# A minibinder on an HK97 gp10 family phage protein

Let's begin with the surface our binder covers. It runs along the edge of a target β-strand, takes in the helices beside it, and continues across the neighbouring loops. The target is an HK97 gp10 family phage protein from Alcaligenaceae. Our binder, 64 residues long, meets it with two strands, their loops and a helix.

Here is the target: MAGWSKKPTMFIKAIEGDLSKKRNSVAVDMLQGVITSAPVQDGVFKANNRVSIDGPDLTQDMNEQDKNGSETLRKGVAVINANNEPFSEVFIQNNLPYAEALENGHSSQAPHGVYGVTFDAVAEKHK

And here is the starting binder: QASRSLQKVRAIRVLGLEIKAFLEEIPKKMSPEEEKEFVEEVAKGKAERRRLFEELIKKLEEEQ

Predicted starting complex, target first:
Amino acid sequence: MAGWSKKPTMFIKAIEGDLSKKRNSVAVDMLQGVITSAPVQDGVFKANNRVSIDGPDLTQDMNEQDKNGSETLRKGVAVINANNEPFSEVFIQNNLPYAEALENGHSSQAPHGVYGVTFDAVAEKHK
Amino acid sequence: QASRSLQKVRAIRVLGLEIKAFLEEIPKKMSPEEEKEFVEEVAKGKAERRRLFEELIKKLEEEQ
Repeated sequence: MAGWSKKPTMFIKAIEGDLSKKRNSVAVDMLQGVITSAPVQDGVFKANNRVSIDGPDLTQDMNEQDKNGSETLRKGVAVINANNEPFSEVFIQNNLPYAEALENGHSSQAPHGVYGVTFDAVAEKHK
Repeated sequence: QASRSLQKVRAIRVLGLEIKAFLEEIPKKMSPEEEKEFVEEVAKGKAERRRLFEELIKKLEEEQ
């Protein structure tokens, strides 16, 4: 009985770590997908993908631009991977005025949207 | 129903325990009171996931 108290505790922390790492891996893939699925020249859309923990980020800024999305990805990955709390929730969203139109296929470069396509592809990958 | 009249955006929400994700619509704008209530609901879900995990672990440790 006594010999197990430490080992179960260490095992529990390892499980929590694994859950956090898996959650973060999915979130990184989701962020990467919404950045890369955006219309090629829409650096404003790419820059406005918000990543937040345990609550939404309702901000948007039409003056932000990130042509290939690399800075947005780098910053979002840092936020995701700093979170080691297994029961936390990661939010990814884009609040631009035209985000709904893009999601409904109003750009020929994203005929099926950005968030829906990304969600389906990443969900399939991590099945 | 036309969801455009509700001023909503799609969000991907990724949960830790059970490794689930959701694609859903959330309000594009919230009053300070609405945002507080939304965040409190998120916090309740987080606390419930922690409680269920701790309860499961406690049961496993008691089964000797």

Every structure and every effect on binding you hear about is predicted by computer, and none is measured. At each step, a script places mutations in the current lead, the best design so far, and we compare the two.

## The helix and the first strand

In step 1, the R10K+E35Y+K46R variant is predicted to gain affinity for the target. On the binder's helix, E35 only grazes the target's P56, whereas Y35 rests on it and hydrogen-bonds to its backbone. An aromatic ring suits a proline, so this may be the useful change, though we cannot separate the three. R46 keeps the salt bridge to the target's D54 while giving up E85. On the first strand, K10 still touches the target's E103, but without a salt bridge. The binder's R49 and R50 also gain bridges to the target's E89 and E16, respectively. This becomes the current lead.

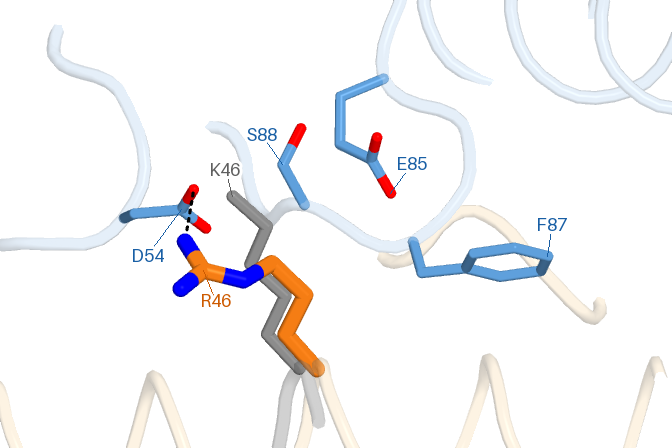
K46R beside the target's D54, E85, F87 and S88, with the old side chain gray, the new one orange and target residues blue. Only one of the repeated predictions is pictured each time, with dashes for its possible hydrogen bonds; the text counts only contacts that most of the models share.

In step 2, the computed affinity with K8R+I19V+R50A trails far behind the current lead's. The model cannot place this binder reliably, so we have only the old contacts to go on. The binder's R50 pairs with the target's E16 and E85 and leans on F87, and alanine lacks both the charge and the reach for that. We keep the current lead.

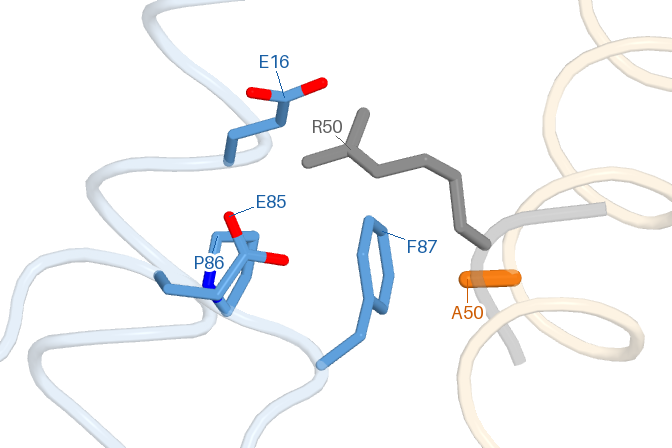
R50A laid onto the earlier pose, near the target's E16, E85, P86 and F87.

Carrying L15K+I19V, in step 3, the binder should attach more firmly, by prediction. In the loop after the first strand, I19 touches the target's K22, while the smaller V19 reaches R23 and V26 as well. On the strand, K15 lies against the target's E89 as leucine does; its positive charge may suit that acid, although no salt bridge appears. We carry both forward. Notice that I19V is acceptable here, which points to K8R or R50A as the trouble in step 2.

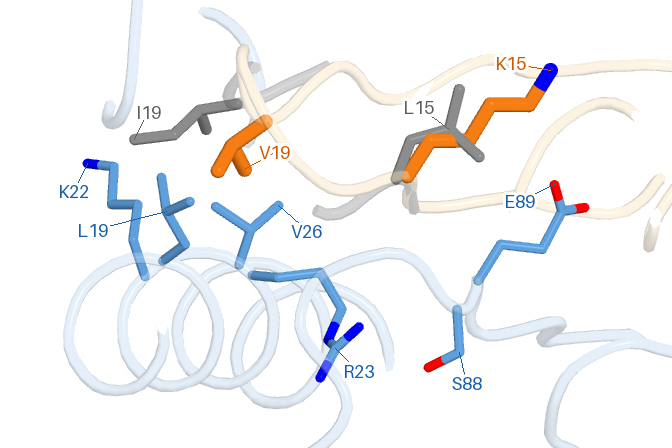
I19V and L15K among the target's L19, K22, R23, V26, S88 and E89.

With R49P+I57A, step 4, the modelled complex forms far less readily. No dependable arrangement emerges. In the current lead, the binder's R49 lies on the target's F87 and hydrogen-bonds to its backbone, while I57 covers the target's I12. Proline cannot donate that bond and tends to break a helix, and alanine offers little greasy surface. Either could matter, and we take neither.

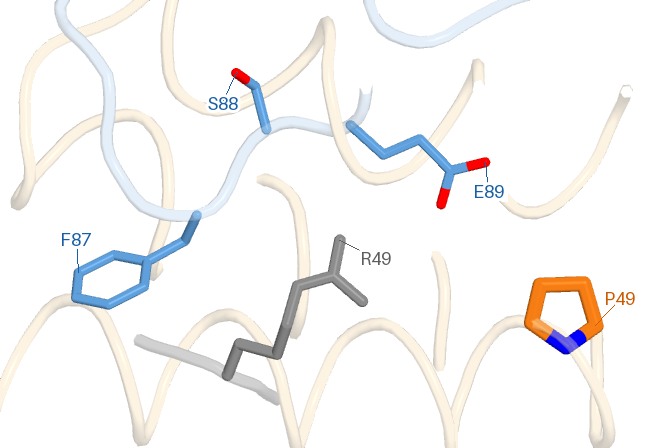
R49P laid onto the earlier pose, beside the target's F87, S88 and E89.

## The loop after the first strand, and its neighbours

Step 5 brings L17F+A47E, and the binder is expected to bind more tightly. In the binder's loop, L17 touches only the target's F87. F17 adds the target's L19 and a backbone hydrogen bond to P86, and next door the binder's G16 now bonds to the backbone of the target's S88. Perhaps the ring settles the loop and extends the strand pairing. Helix position 47 makes no lasting contact as either residue, though an indirect effect is possible. Despite losing the V19 contact with target V26 and the R50 bridge to target E16, this is our new lead.

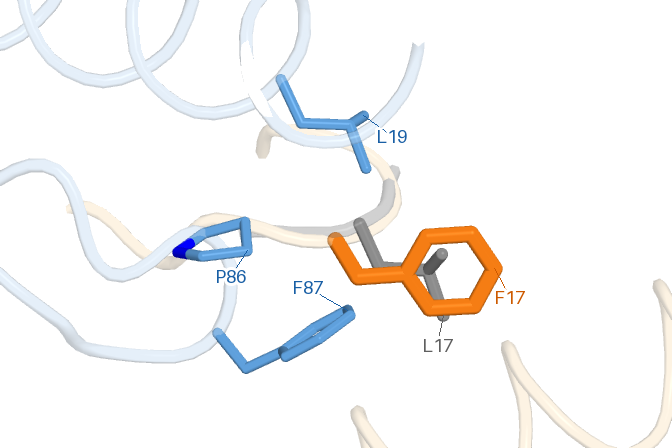
L17F with the target's L19, P86 and F87.

Step 6 is F17E+R50Q, and the model has binding moving sharply downward. It offers no trustworthy complex. Glutamate would put a charge against the target's hydrophobic L19 and F87, and neutral glutamine cannot keep R50's salt bridge to the target's E85. The current lead stays.

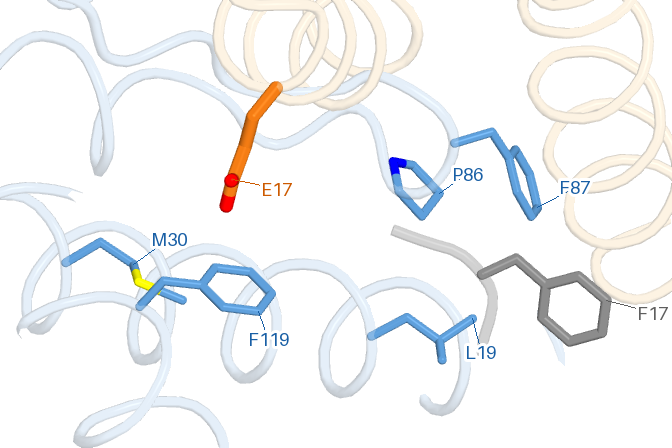
F17E laid onto the earlier pose, with the target's L19, M30, P86, F87 and F119.

In step 7, the M30E+I57P variant is predicted to lose affinity. The binder's loop residue 30 still meets the target's L58, but now brings a charge to a greasy neighbour. P57 leaves the target's I12 for P8, and may disturb the end of the binder's helix. We leave both behind.

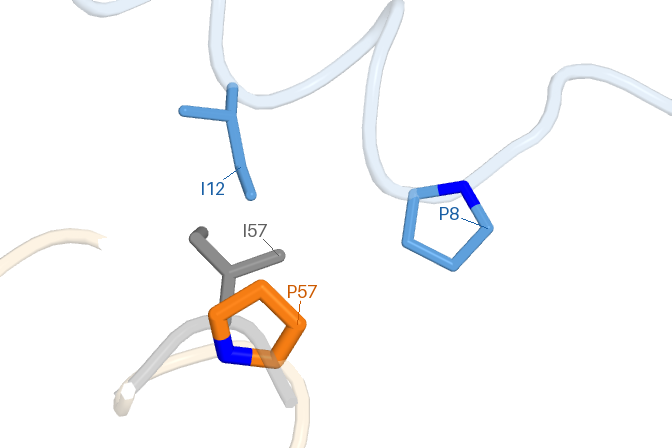
I57P near the target's P8 and I12.

In step 8, the affinity predicted for V14N+V19D falls far short of the current lead's. The binder finds no convincing position. Its V14 normally sits against the target's V26 and A27 while pairing, backbone to backbone, with V90. Asparagine is polar and a poorer strand former. Aspartate at 19 might seem suited to the target's K22 and R23, but any such benefit fails to rescue the pair, which we drop.

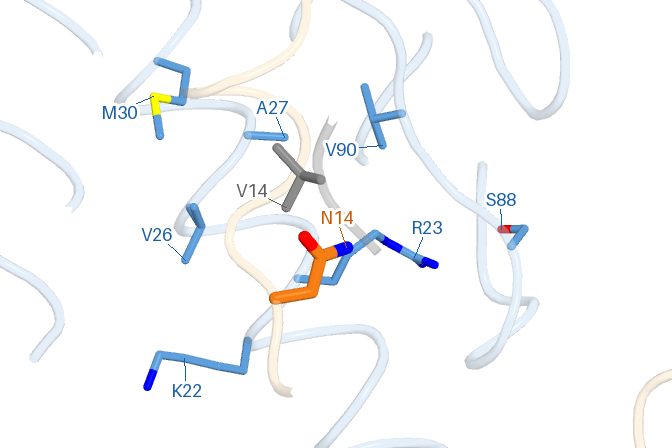
V14N laid onto the earlier pose, among the target's K22, R23, V26, A27, M30, S88 and V90.

Carrying R13Y+F17L, step 9, the modelled binder attaches much less firmly. On the first strand, Y13 keeps contact with the target's F91 but forfeits the salt bridge to E89. Returning to leucine at 17 loses the target's L19 and the backbone bonds to P86 and S88. That mirrors step 5 and supports our reading of the ring, though Y13 may share the cost. The lead is unchanged.

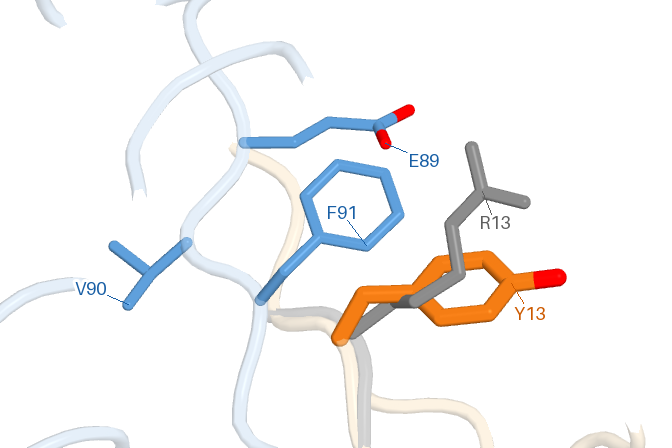
R13Y beside the target's E89, V90 and F91.

With V14L+F17H+I57S, step 10, the complex is computed to form far less readily. Its geometry is too uncertain to read. Leucine changes the shape facing the target's V26 and A27, while histidine and serine make two hydrophobic contact points more polar. We cannot apportion the loss, and we keep none of them.

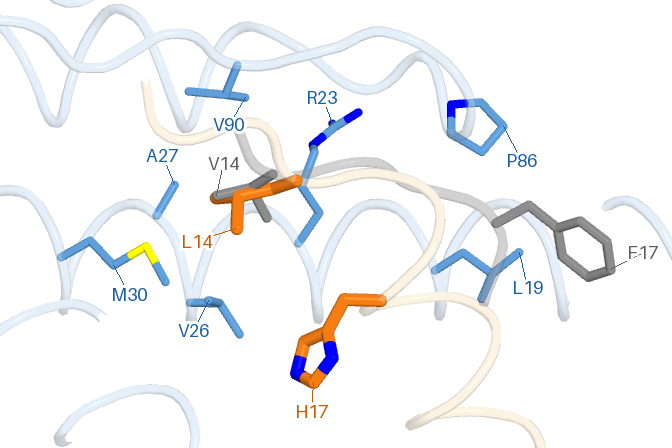
V14L and F17H with the target's L19, R23, V26, A27, M30, P86 and V90.

## The second strand and the helix

Step 11 tries V19Y+I26L, and the binder is expected to bind much less tightly. Again we get no reliable structure. Tyrosine may be too bulky where valine meets the target's K22 and R23. On the second strand, I26 touches the target's P56, and even leucine alters the branching there. Both are set aside.

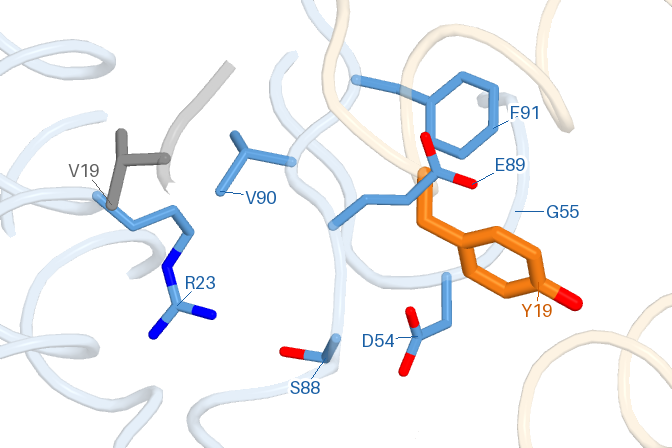
V19Y laid onto the earlier pose, with the target's R23, D54, G55, S88, E89, V90 and F91.

After F38M+I57Y, step 12, predicted binding moves downward. On the helix, M38 retains the target's P56 and F91, and Y57 reaches beyond the target's I12 to P8 and F11. So the contacts don't explain the drop, although flexible methionine may fit less snugly than a ring. We stay with the current lead.

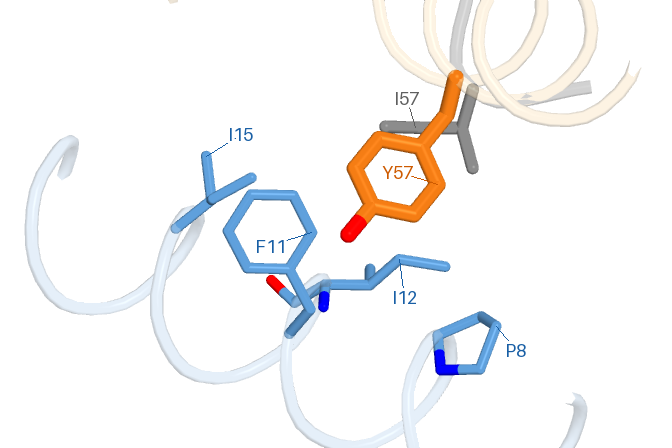
I57Y with the target's P8, F11, I12 and I15.

## The paired strands and their surroundings

In step 13, the V14E+K28G variant is predicted to lose a great deal of affinity. E14 makes no lasting target contact, and the binder shifts, its I12 losing the target's M30 and the backbone bond to I92. A charge at this hydrophobic site plausibly unseats the strand. The binder's loop residue K28 is only lightly engaged to begin with. Neither mutation goes forward.

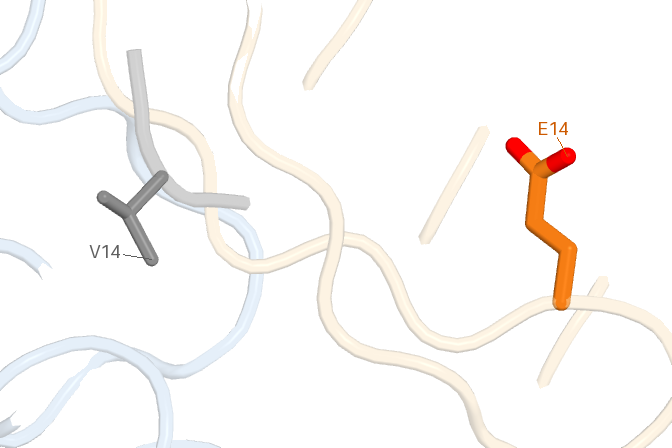
V14E, with the old binder laid onto the new pose and no target residue close enough to draw.

In step 14, the modelled affinity with Q1I+V9T+R49P lies far below the current lead's. The binder docks differently: P49 now meets the target's P8 rather than F87, T9 meets E103, and I1 brushes K22 and V26. Proline at 49 is shared with step 4, which makes it a suspect, though it never appears alone. We keep our lead.

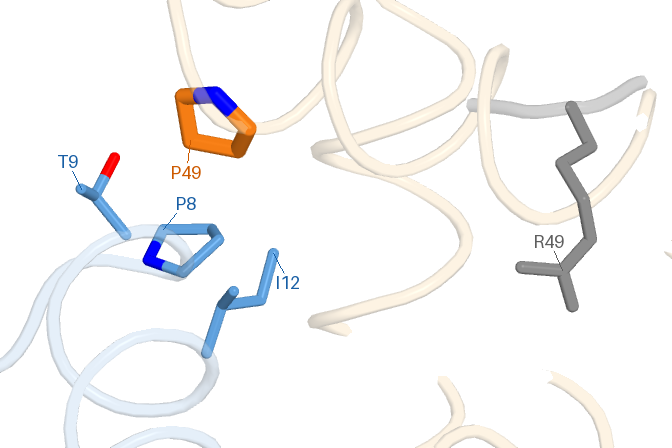
R49P, with the old binder laid onto the new pose, near the target's P8, T9 and I12.

Carrying K10R+A21S, step 15, the binder is predicted to attach about as firmly as before. R10 restores the salt bridge to the target's E103, while S21, on the second strand, loosens alanine's contact with the target's F119. These may cancel, or both may be minor. The current lead remains.

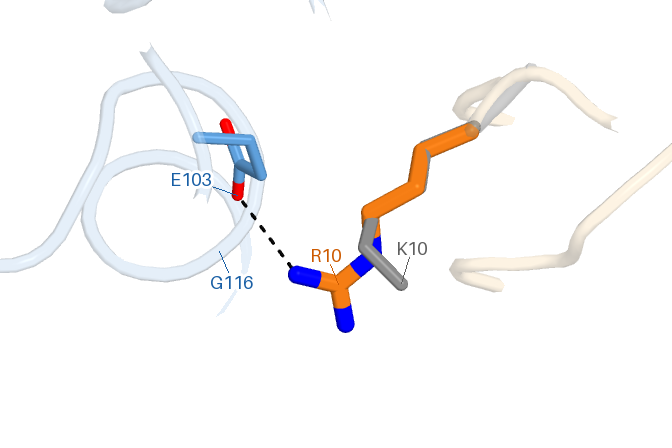
K10R near the target's E103 and G116.

With R13Y+K28G, step 16, the modelled complex forms less readily. Y13 again touches the target's F91 without bridging to E89, although the binder's R49 picks up that acid. G28 sheds faint contacts with the target's N95, L96 and P97. The drop is milder than in steps 9 and 13, suggesting that F17L and V14E contribute to those larger losses. We pass on this pair.

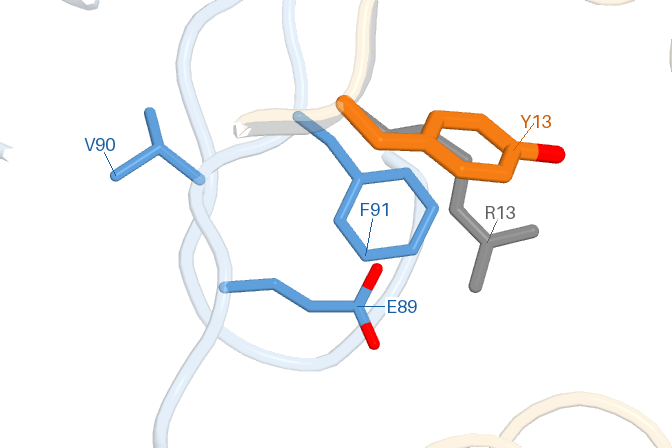
R13Y against the target's E89, V90 and F91.

Step 17 is P27M+R49V, and the binder is expected to bind far less tightly. The model settles on no clear placement. The binder's P27 hardly reaches the target's L58, but may shape the second strand's end. Valine, like proline, cannot supply R49's side-chain hydrogen bond to the backbone of target F87, a possible common cause. The lead holds.

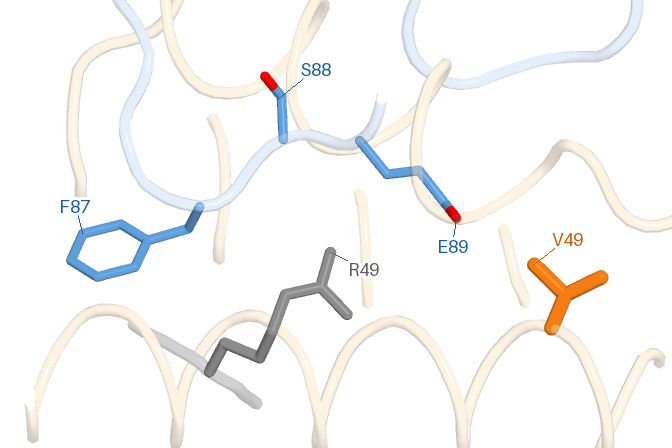
R49V laid onto the earlier pose, beside the target's F87, S88 and E89.

After V14Y+V39K, step 18, computed binding moves steeply downward. Y14 abandons the target's V26, A27 and V90 for D18, L19 and K22. The binder shifts and, despite new salt bridges, loses its backbone bond to the target's I92. Helix position 39 stays marginal, so a poor fit of tyrosine seems the likelier cause. We discard the variant.

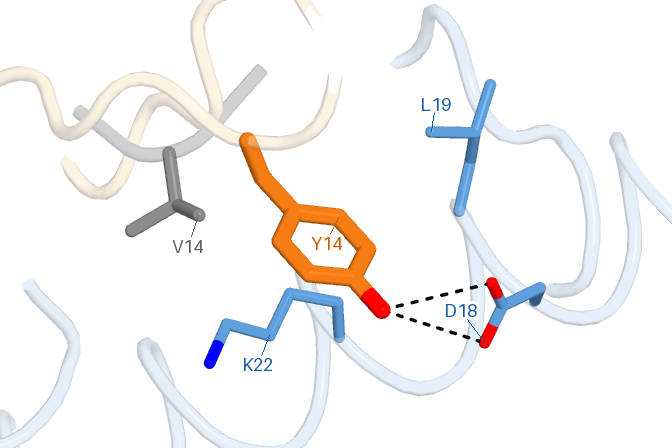
V14Y, with the old binder laid onto the new pose, near the target's D18, L19 and K22.

In step 19, the V14F+A21I variant is predicted to lose much of its affinity. Yet F14 keeps the backbone bond to the target's V90 and spreads onto R23, M30 and I92, while I21 adds the target's M30 to F119. The contacts alone don't account for this; two larger side chains may crowd the same spot. The current lead stands.

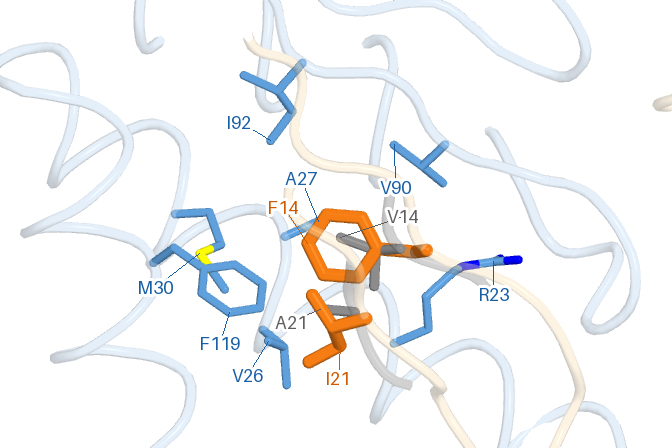
V14F and A21I among the target's R23, V26, A27, M30, V90, I92 and F119.

## What this surface asks for

Our best design is the one from step 5, carrying R10K+L15K+L17F+I19V+E35Y+K46R+A47E. It is predicted to bind far better than the start, with a confidently modelled interface.

Here is its sequence: QASRSLQKVKAIRVKGFEVKAFLEEIPKKMSPEEYKEFVEEVAKGREERRRLFEELIKKLEEEQ

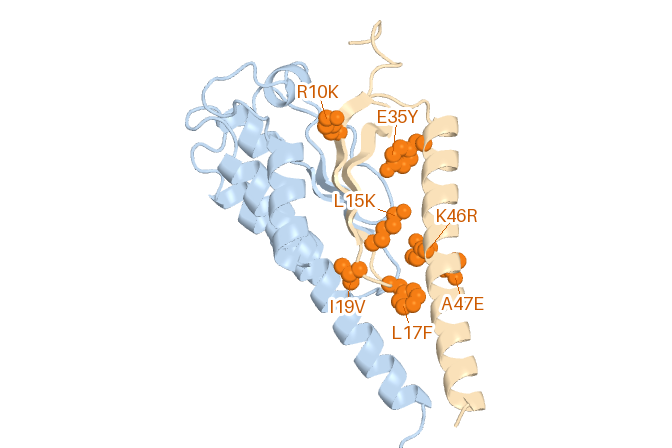
The whole final complex, target pale blue and binder pale orange, with side chains that differ from the start as orange spheres.

The predictions favor a binder that extends the target's sheet, pairing its residues 12, 14, 16 and 17 with the backbone of the target's I92, V90, S88 and P86. They favor a compact valine at 14, phenylalanine at 17 against the target's L19 and F87, and valine at 19. The binder's I12, A21 and L23 cover the hydrophobic patch around target F119, and either lysine or arginine seems acceptable at 10.

Along the binder's helix, the favored design sets Y35 and F38 on the target's P56, and F53 and I57 on the target's I12. Its positive charges meet the target's acids: R13 with E89, R46 with D54 and R50 with E85, while R49 holds the backbone of F87.

As for what to avoid, mutations always come in groups here, so each warning is an inference. The predictions disfavor larger or polar residues at binder position 14, proline in the helix, replacing F17 or I57, and giving up the arginines at 13, 49 and 50.